An arginine on one of the target's helices sat at the heart of this binding site, offering both a positive charge and a long, greasy stem to lean against. The target was a death-on-curing family toxin from a type II toxin-antitoxin system of Halobacteria, and the binder was a nanobody.

Here is the target sequence: MESVLQYVSEGFFGEVPETVHEKAVHLMRLLVADHPFVDGNKRTALRTVVVFYMLNGYLFDYGDEIRALLHRFATDEAAVDIQTAVIYFRACARRN

And here is the starting nanobody: EVQLVESGGGLVQAGGSLRLSCVASGIDVSDSLMAWYRQPPGNERDWVATIVDGYTAYADSVKGRFTVSRDNAKNTLYLQMNSLEPEDTATYYCWDDTGGIWGQGTLVTVSS

I'll number residues sequentially along each chain, without an antibody scheme. Every structure, and every gain, loss or tie in binding, was estimated by computer rather than measured.

That arginine, the target's Arg47, was initially held by the binder's Asp31 and Leu33 in CDR1 and Asp97 and Thr98 in CDR3. CDR2 covered the target's hydrophobic Val51, Met54 and Leu55, while the framework reached its Leu59, Asp61 and Asn96. All swaps were in the binder, each made on the running best.

## Round 1: Ala57Lys

We begin with Ala57Lys, predicted to be a weaker binder than the starting design. This CDR2 alanine had rested against the target's Met54; with lysine, the complex could not be modelled reliably. A long, charged side chain probably suited that hydrophobic spot poorly.

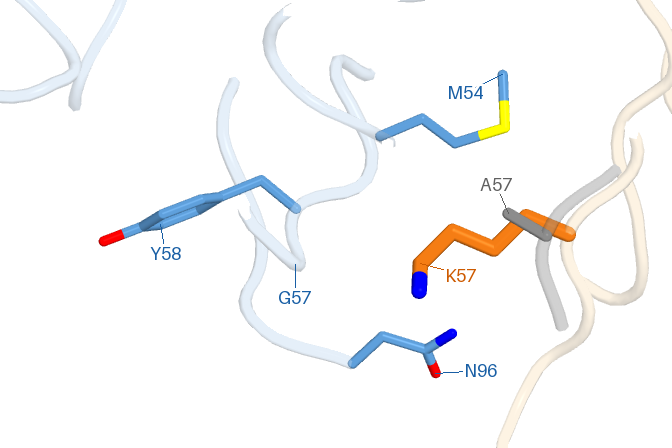
Ala57Lys near the target's Met54 and Asn96, with the old side chain gray, the new one orange and target residues blue. Throughout, dashed lines are the polar contacts of just the one model drawn; the discussion ignores those that don't recur across predictions.

## Round 2: Thr50Asp/Tyr55Leu

One would expect Thr50Asp/Tyr55Leu to bind more weakly than the running best. In CDR2, Thr50 had grazed the target's Met54 and Leu59, and Tyr55 had lain against its Val51 and Leu55. No dependable binding arrangement emerged. Either a charge beside greasy residues or the missing ring could have been responsible.

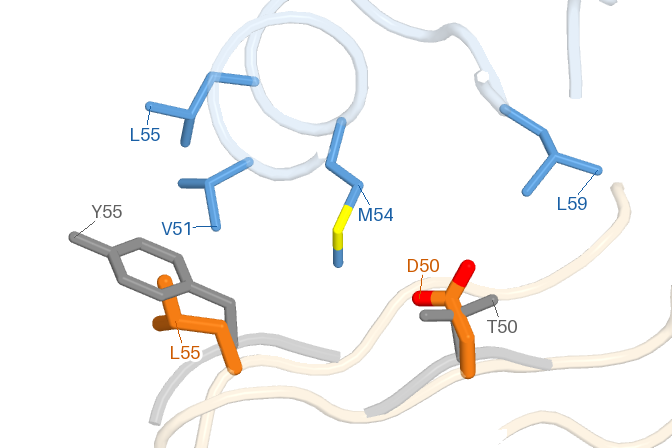
Thr50Asp/Tyr55Leu laid onto the earlier design's pose, with the target's Val51, Met54, Leu55 and Leu59.

## Round 3: Asp28Thr/Ser32Asn

For Asp28Thr/Ser32Asn, the computed verdict was reduced affinity. In CDR1, Asp28 had made no lasting contact, and Ser32 had only brushed the target's Arg47. The variant's placement was uncertain, and such sparse contacts don't explain the loss.

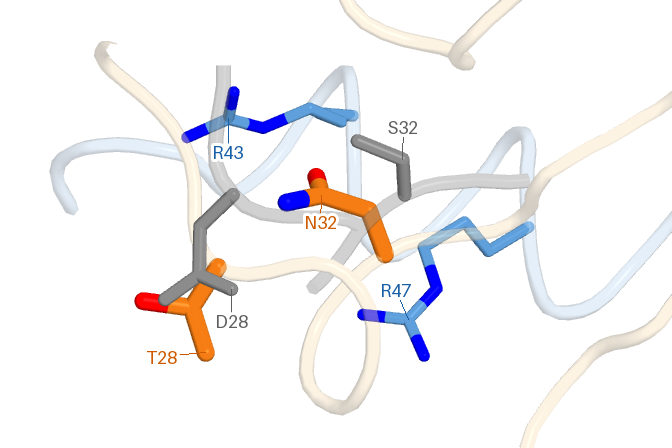
Asp28Thr/Ser32Asn, with the target's Arg43 and Arg47.

## Round 4: Asp53Tyr

Asp53Tyr came out as the stronger predicted binder and became the running best. The CDR2 aspartate had found no stable partner, whereas tyrosine packed against the target's Met1 and Arg47. A broad aromatic ring suits both methionine and arginine, so this swap probably turned an idle position into useful contact surface.

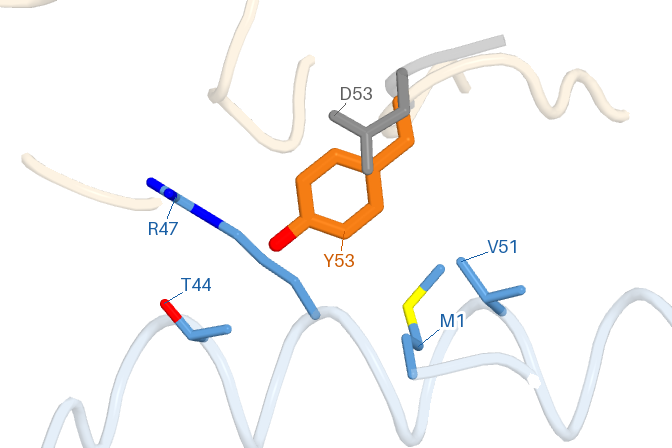
Asp53Tyr, with the target's Met1, Thr44, Arg47 and Val51.

## Round 5: Ser32Asp/Asp97Gly

We would expect Ser32Asp/Asp97Gly to bind more tightly, and both swaps were carried forward. The salt bridge to the target's Arg47 moved from CDR3's Asp97 to CDR1's new Asp32, while Gly97 hydrogen-bonded through its backbone to the target's Tyr62. The binder's Trp95 also settled against Tyr62, and its Tyr37 regained a hydrogen bond to the target's Asp61, although Thr98 lost its bond to Arg47. Perhaps CDR1 took over the charge pairing while glycine let CDR3 sit better, but this round couldn't separate the two.

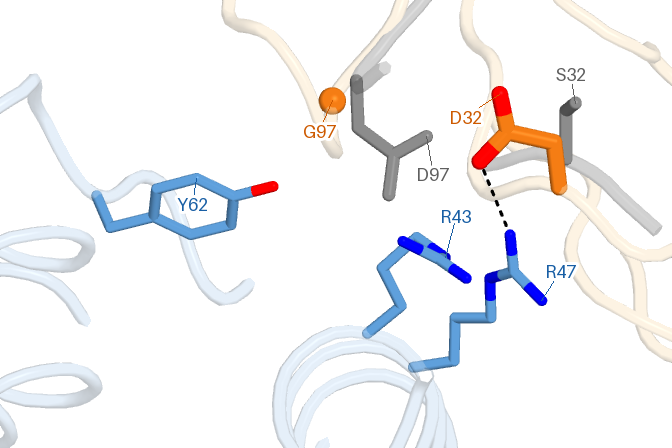
Ser32Asp/Asp97Gly, with the target's Arg43, Arg47 and Tyr62.

## Round 6: Leu33Tyr/Gly99Tyr

Leu33Tyr/Gly99Tyr was estimated to leave affinity about unchanged, so it wasn't kept. Tyr33 preserved leucine's packing on the target's Val50 and Tyr62 and added a hydrogen bond to its Phe60 backbone. In CDR3, Gly99 had skimmed the target's Arg67, whereas Tyr99 hydrogen-bonded to its Arg43. The binder's Asp32, Val52 and Tyr53 gained packing too, but Ala57 left the target's Met54. Extra contacts did not guarantee a better prediction.

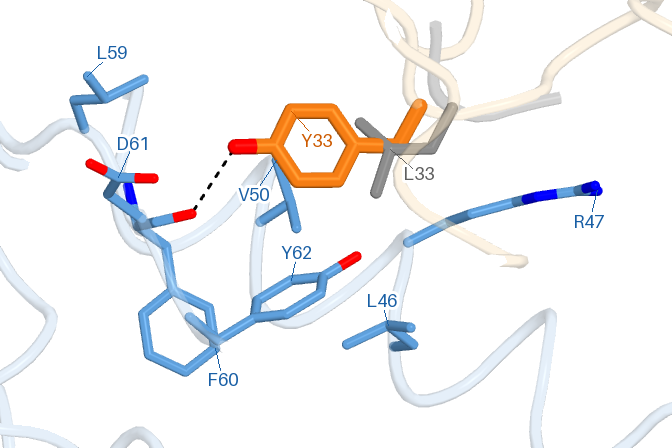
Leu33Tyr, with target residues including Val50, Phe60 and Tyr62.

## Round 7: Tyr58Arg/Gly99Val

Built on the running best, Tyr58Arg/Gly99Val was modelled as the weaker binder. CDR2's position 58 kept its backbone hydrogen bond to the target's Asn96, and Val99, like glycine, hardly reached its Arg67. The visible loss lay elsewhere, in the bond between the binder's Tyr37 and the target's Asp61. That suggested an indirect effect, attributable to neither swap alone.

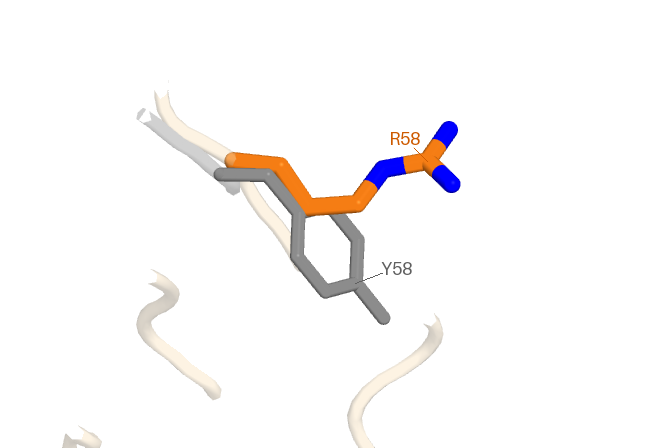
Tyr58Arg, with no target residue near enough to be drawn.

## Round 8: Gly97Ser

One would expect Gly97Ser to bind far more weakly than the running best. The backbone hydrogen bond to the target's Tyr62 gave way to one with its Arg67. That exchange hardly explains so large a drop, but glycine can adopt backbone shapes that other residues resist, and CDR3 may have relied on one.

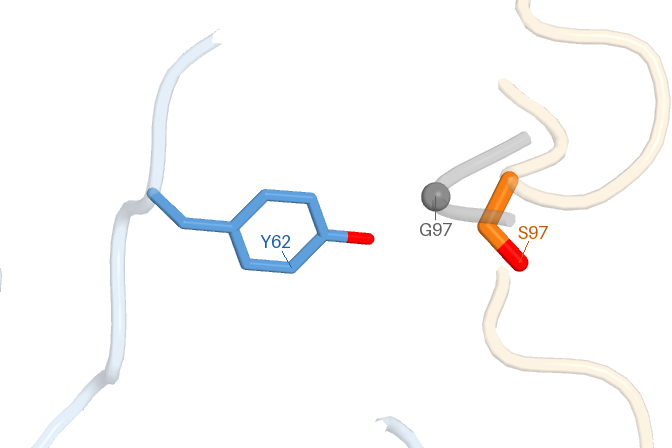
Gly97Ser, with the target's Tyr62.

## Round 9: Asp31Glu/Gly99Asn

The computed verdict on Asp31Glu/Gly99Asn was a large loss of affinity. Asp31 and Gly99 had been only lightly in touch with the target's Arg47 and Arg67, respectively, yet the variant had no convincing docked structure. The contacts left this result unexplained.

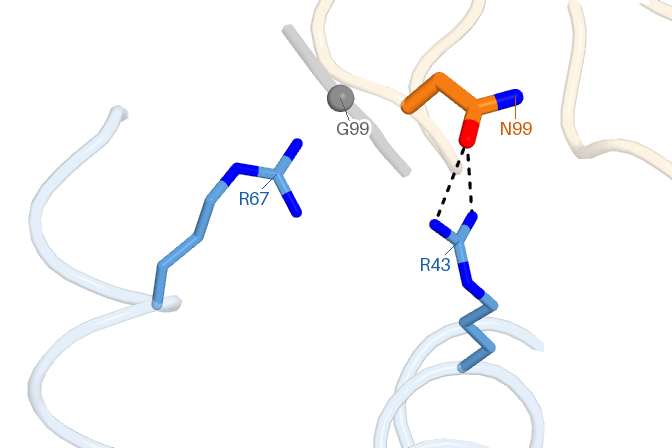
Gly99Asn, with the target's Arg43 and Arg67.

## Round 10: Val52Glu

Val52Glu gave a much weaker predicted binder. This CDR2 valine had nestled among the target's Arg47, Val51 and Met54, and with glutamate the model could not settle on a complex. Despite the nearby arginine, the cost was probably that of burying a charge in a hydrophobic contact.

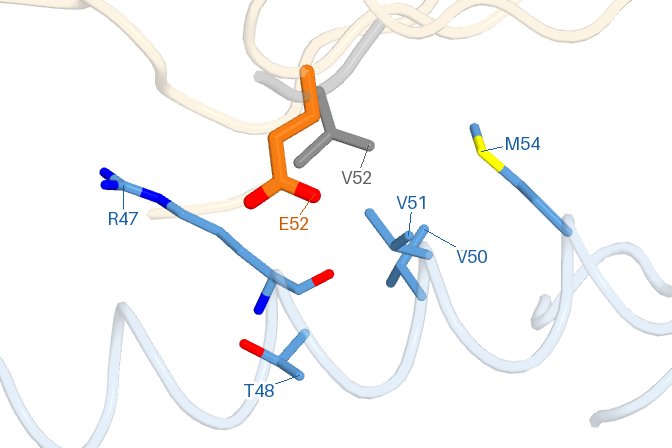
Val52Glu laid onto the earlier design's pose, with target residues including Arg47, Val51 and Met54.

## Round 11: Val52Thr/Tyr55Leu

We would expect Val52Thr/Tyr55Leu to bind much less tightly. Threonine resembles valine in shape but brought a hydroxyl to that greasy spot. Leucine removed a tyrosine that had covered the target's Val51 and Leu55 and hydrogen-bonded to its Glu2. No trustworthy complex resulted, which fitted a nonpolar preference at position 52, though either swap could have contributed.

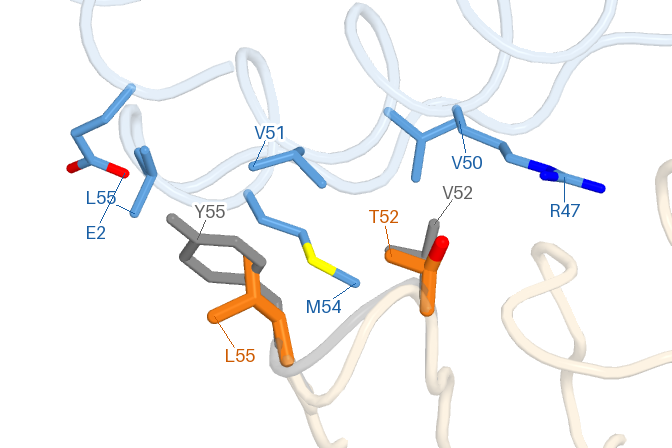
Val52Thr/Tyr55Leu laid onto the earlier design's pose, with target residues including Glu2, Val51, Met54 and Leu55.

## Round 12: Leu33Ile/Thr98Asp

Leu33Ile/Thr98Asp was estimated to enhance affinity and became the running best. Leucine had touched the target's Val50 and Tyr62; isoleucine packed on its Leu46, Arg47 and Val50. Asp98 kept threonine's backbone bond to the target's Arg67 and replaced simple packing on Arg43 with salt bridges to Arg43 and Arg47. The binder's Asp32 now paired with Arg43 as well. Better charge matching plausibly helped, although the repacking may have shared the credit.

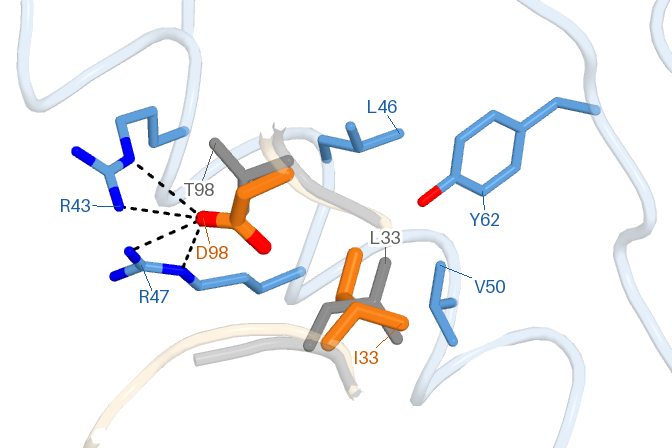
Leu33Ile/Thr98Asp, with the target's Arg43, Leu46, Arg47, Val50 and Tyr62.

## Round 13: Asp31Gln/Asp32Lys

Asp31Gln/Asp32Lys was modelled as a weaker binder than the running best. Gln31 retained the backbone hydrogen bond to the target's Arg47, but Lys32 put a positive charge beside Arg43 and Arg47, where aspartate had formed salt bridges. The binder's Asp98 also lost its bridge to Arg43. Repulsion was the likeliest cause, though it wasn't tested alone.

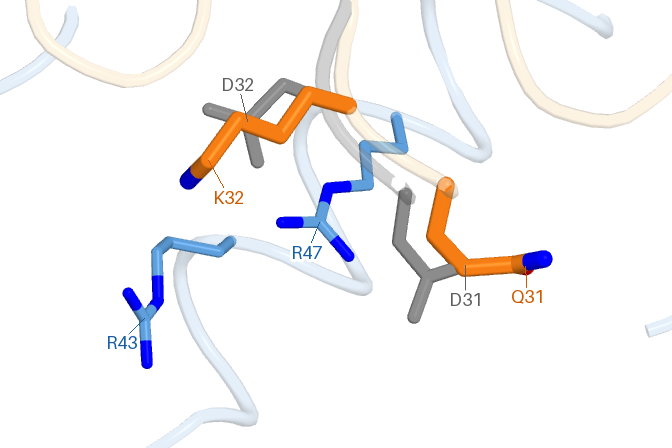
Asp31Gln/Asp32Lys, with the target's Arg43 and Arg47.

## Round 14: Gly97Asp

One would expect Gly97Asp, which restored the starting residue, to loosen binding. Glycine had offered just a backbone bond to the target's Tyr62; aspartate packed and hydrogen-bonded there, and added a salt bridge and backbone bond to its Arg67. However, the binder's Asp32 lost the target's Arg43, Tyr37 lost Asp61, and Asp98 lost Arg67. Together with the serine result, this suggested that a side chain here disturbed the surrounding fit.

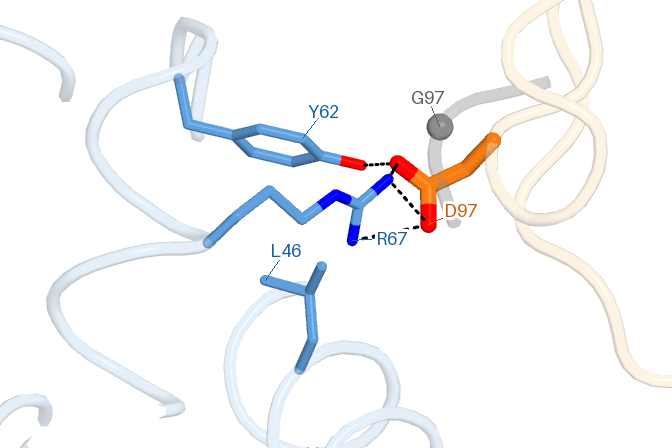
Gly97Asp, with the target's Leu46, Tyr62 and Arg67.

## Round 15: Tyr55Phe

For Tyr55Phe, the computed effect was roughly neutral, and tyrosine stayed. Phenylalanine covered the target's Val51 and Leu55 just as tyrosine had, so the hydroxyl seemed dispensable. The ring may have mattered more, although leucine had only been tried alongside other swaps.

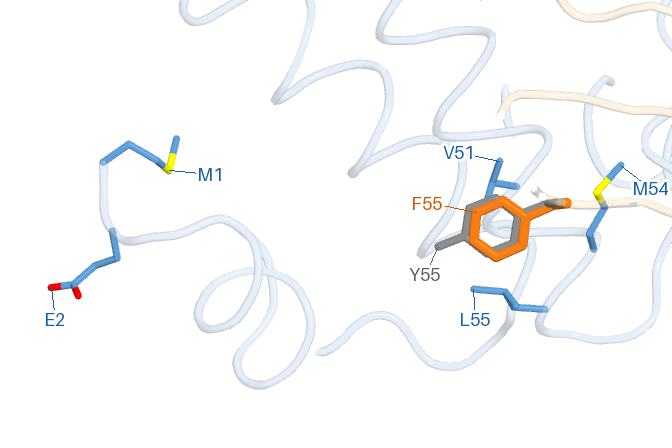
Tyr55Phe, with the target's Met1, Glu2, Val51, Met54 and Leu55.

## Round 16: Asp98Thr/Gly100Val

Asp98Thr/Gly100Val came out as the weaker predicted binder and was set aside. In CDR3, Val100 packed on the target's Tyr62, Gly63, Asp64 and Arg67, where glycine had made only glancing contact, and the binder's Tyr55 picked up the target's Met54. But Thr98 merely leaned on the target's Arg43, giving up the salt bridges and the backbone bond to Arg67, and the binder's Asp32 lost its bridge to Arg43. The added packing apparently couldn't repay those losses.

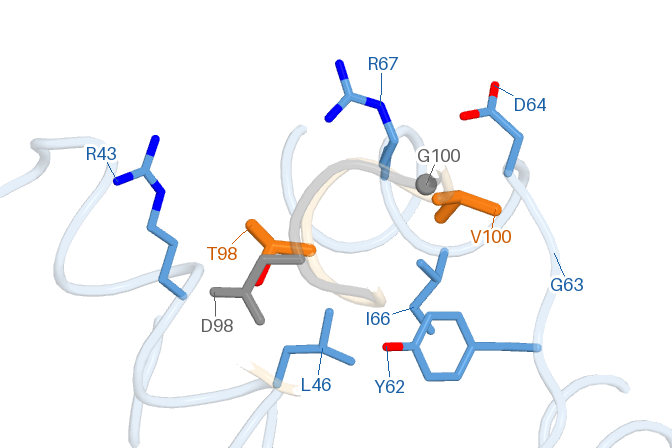
Asp98Thr/Gly100Val, with target residues including Arg43, Tyr62, Asp64 and Arg67.

## What the predictions favored

The best design came from round 12 and carried Ser32Asp/Leu33Ile/Asp53Tyr/Asp97Gly/Thr98Asp. Its interface was modelled with confidence, and it was predicted to bind far better than the start.

Here is its sequence: EVQLVESGGGLVQAGGSLRLSCVASGIDVSDDIMAWYRQPPGNERDWVATIVYGYTAYADSVKGRFTVSRDNAKNTLYLQMNSLEPEDTATYYCWDGDGGIWGQGTLVTVSS

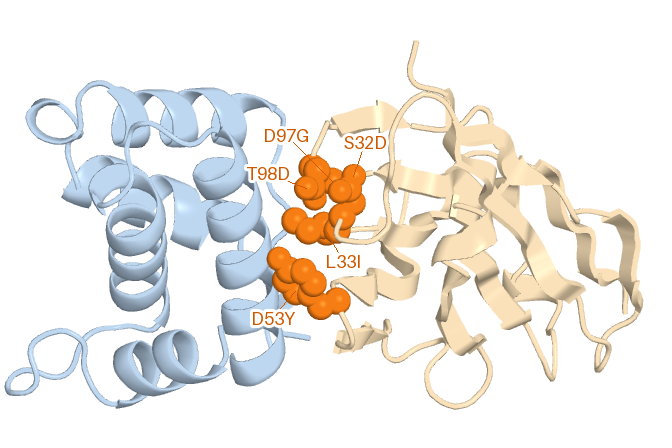
The whole final complex, with the target pale blue, the binder pale orange and the side chains that differ from the start as orange spheres.

So what did this target want? The predictions favored aspartates at binder positions 32 and 98, facing the target's Arg43 and Arg47, and glycine at 97, with its backbone bonded to the target's Tyr62. Around the target's hydrophobic helix face, they favored nonpolar side chains such as Ile33, Val52 and Ala57, plus aromatic rings: tyrosine at 53, and tyrosine or phenylalanine at 55. The binder's Tyr37, Trp47 and Trp95 supported the interface but were never varied.

The predictions argued against positive charge beside the target's arginines, charged or polar side chains against its hydrophobic patch, and serine or aspartate at binder position 97. Above all, they disfavored new contacts bought at the expense of the salt bridges and hydrogen bonds already in place.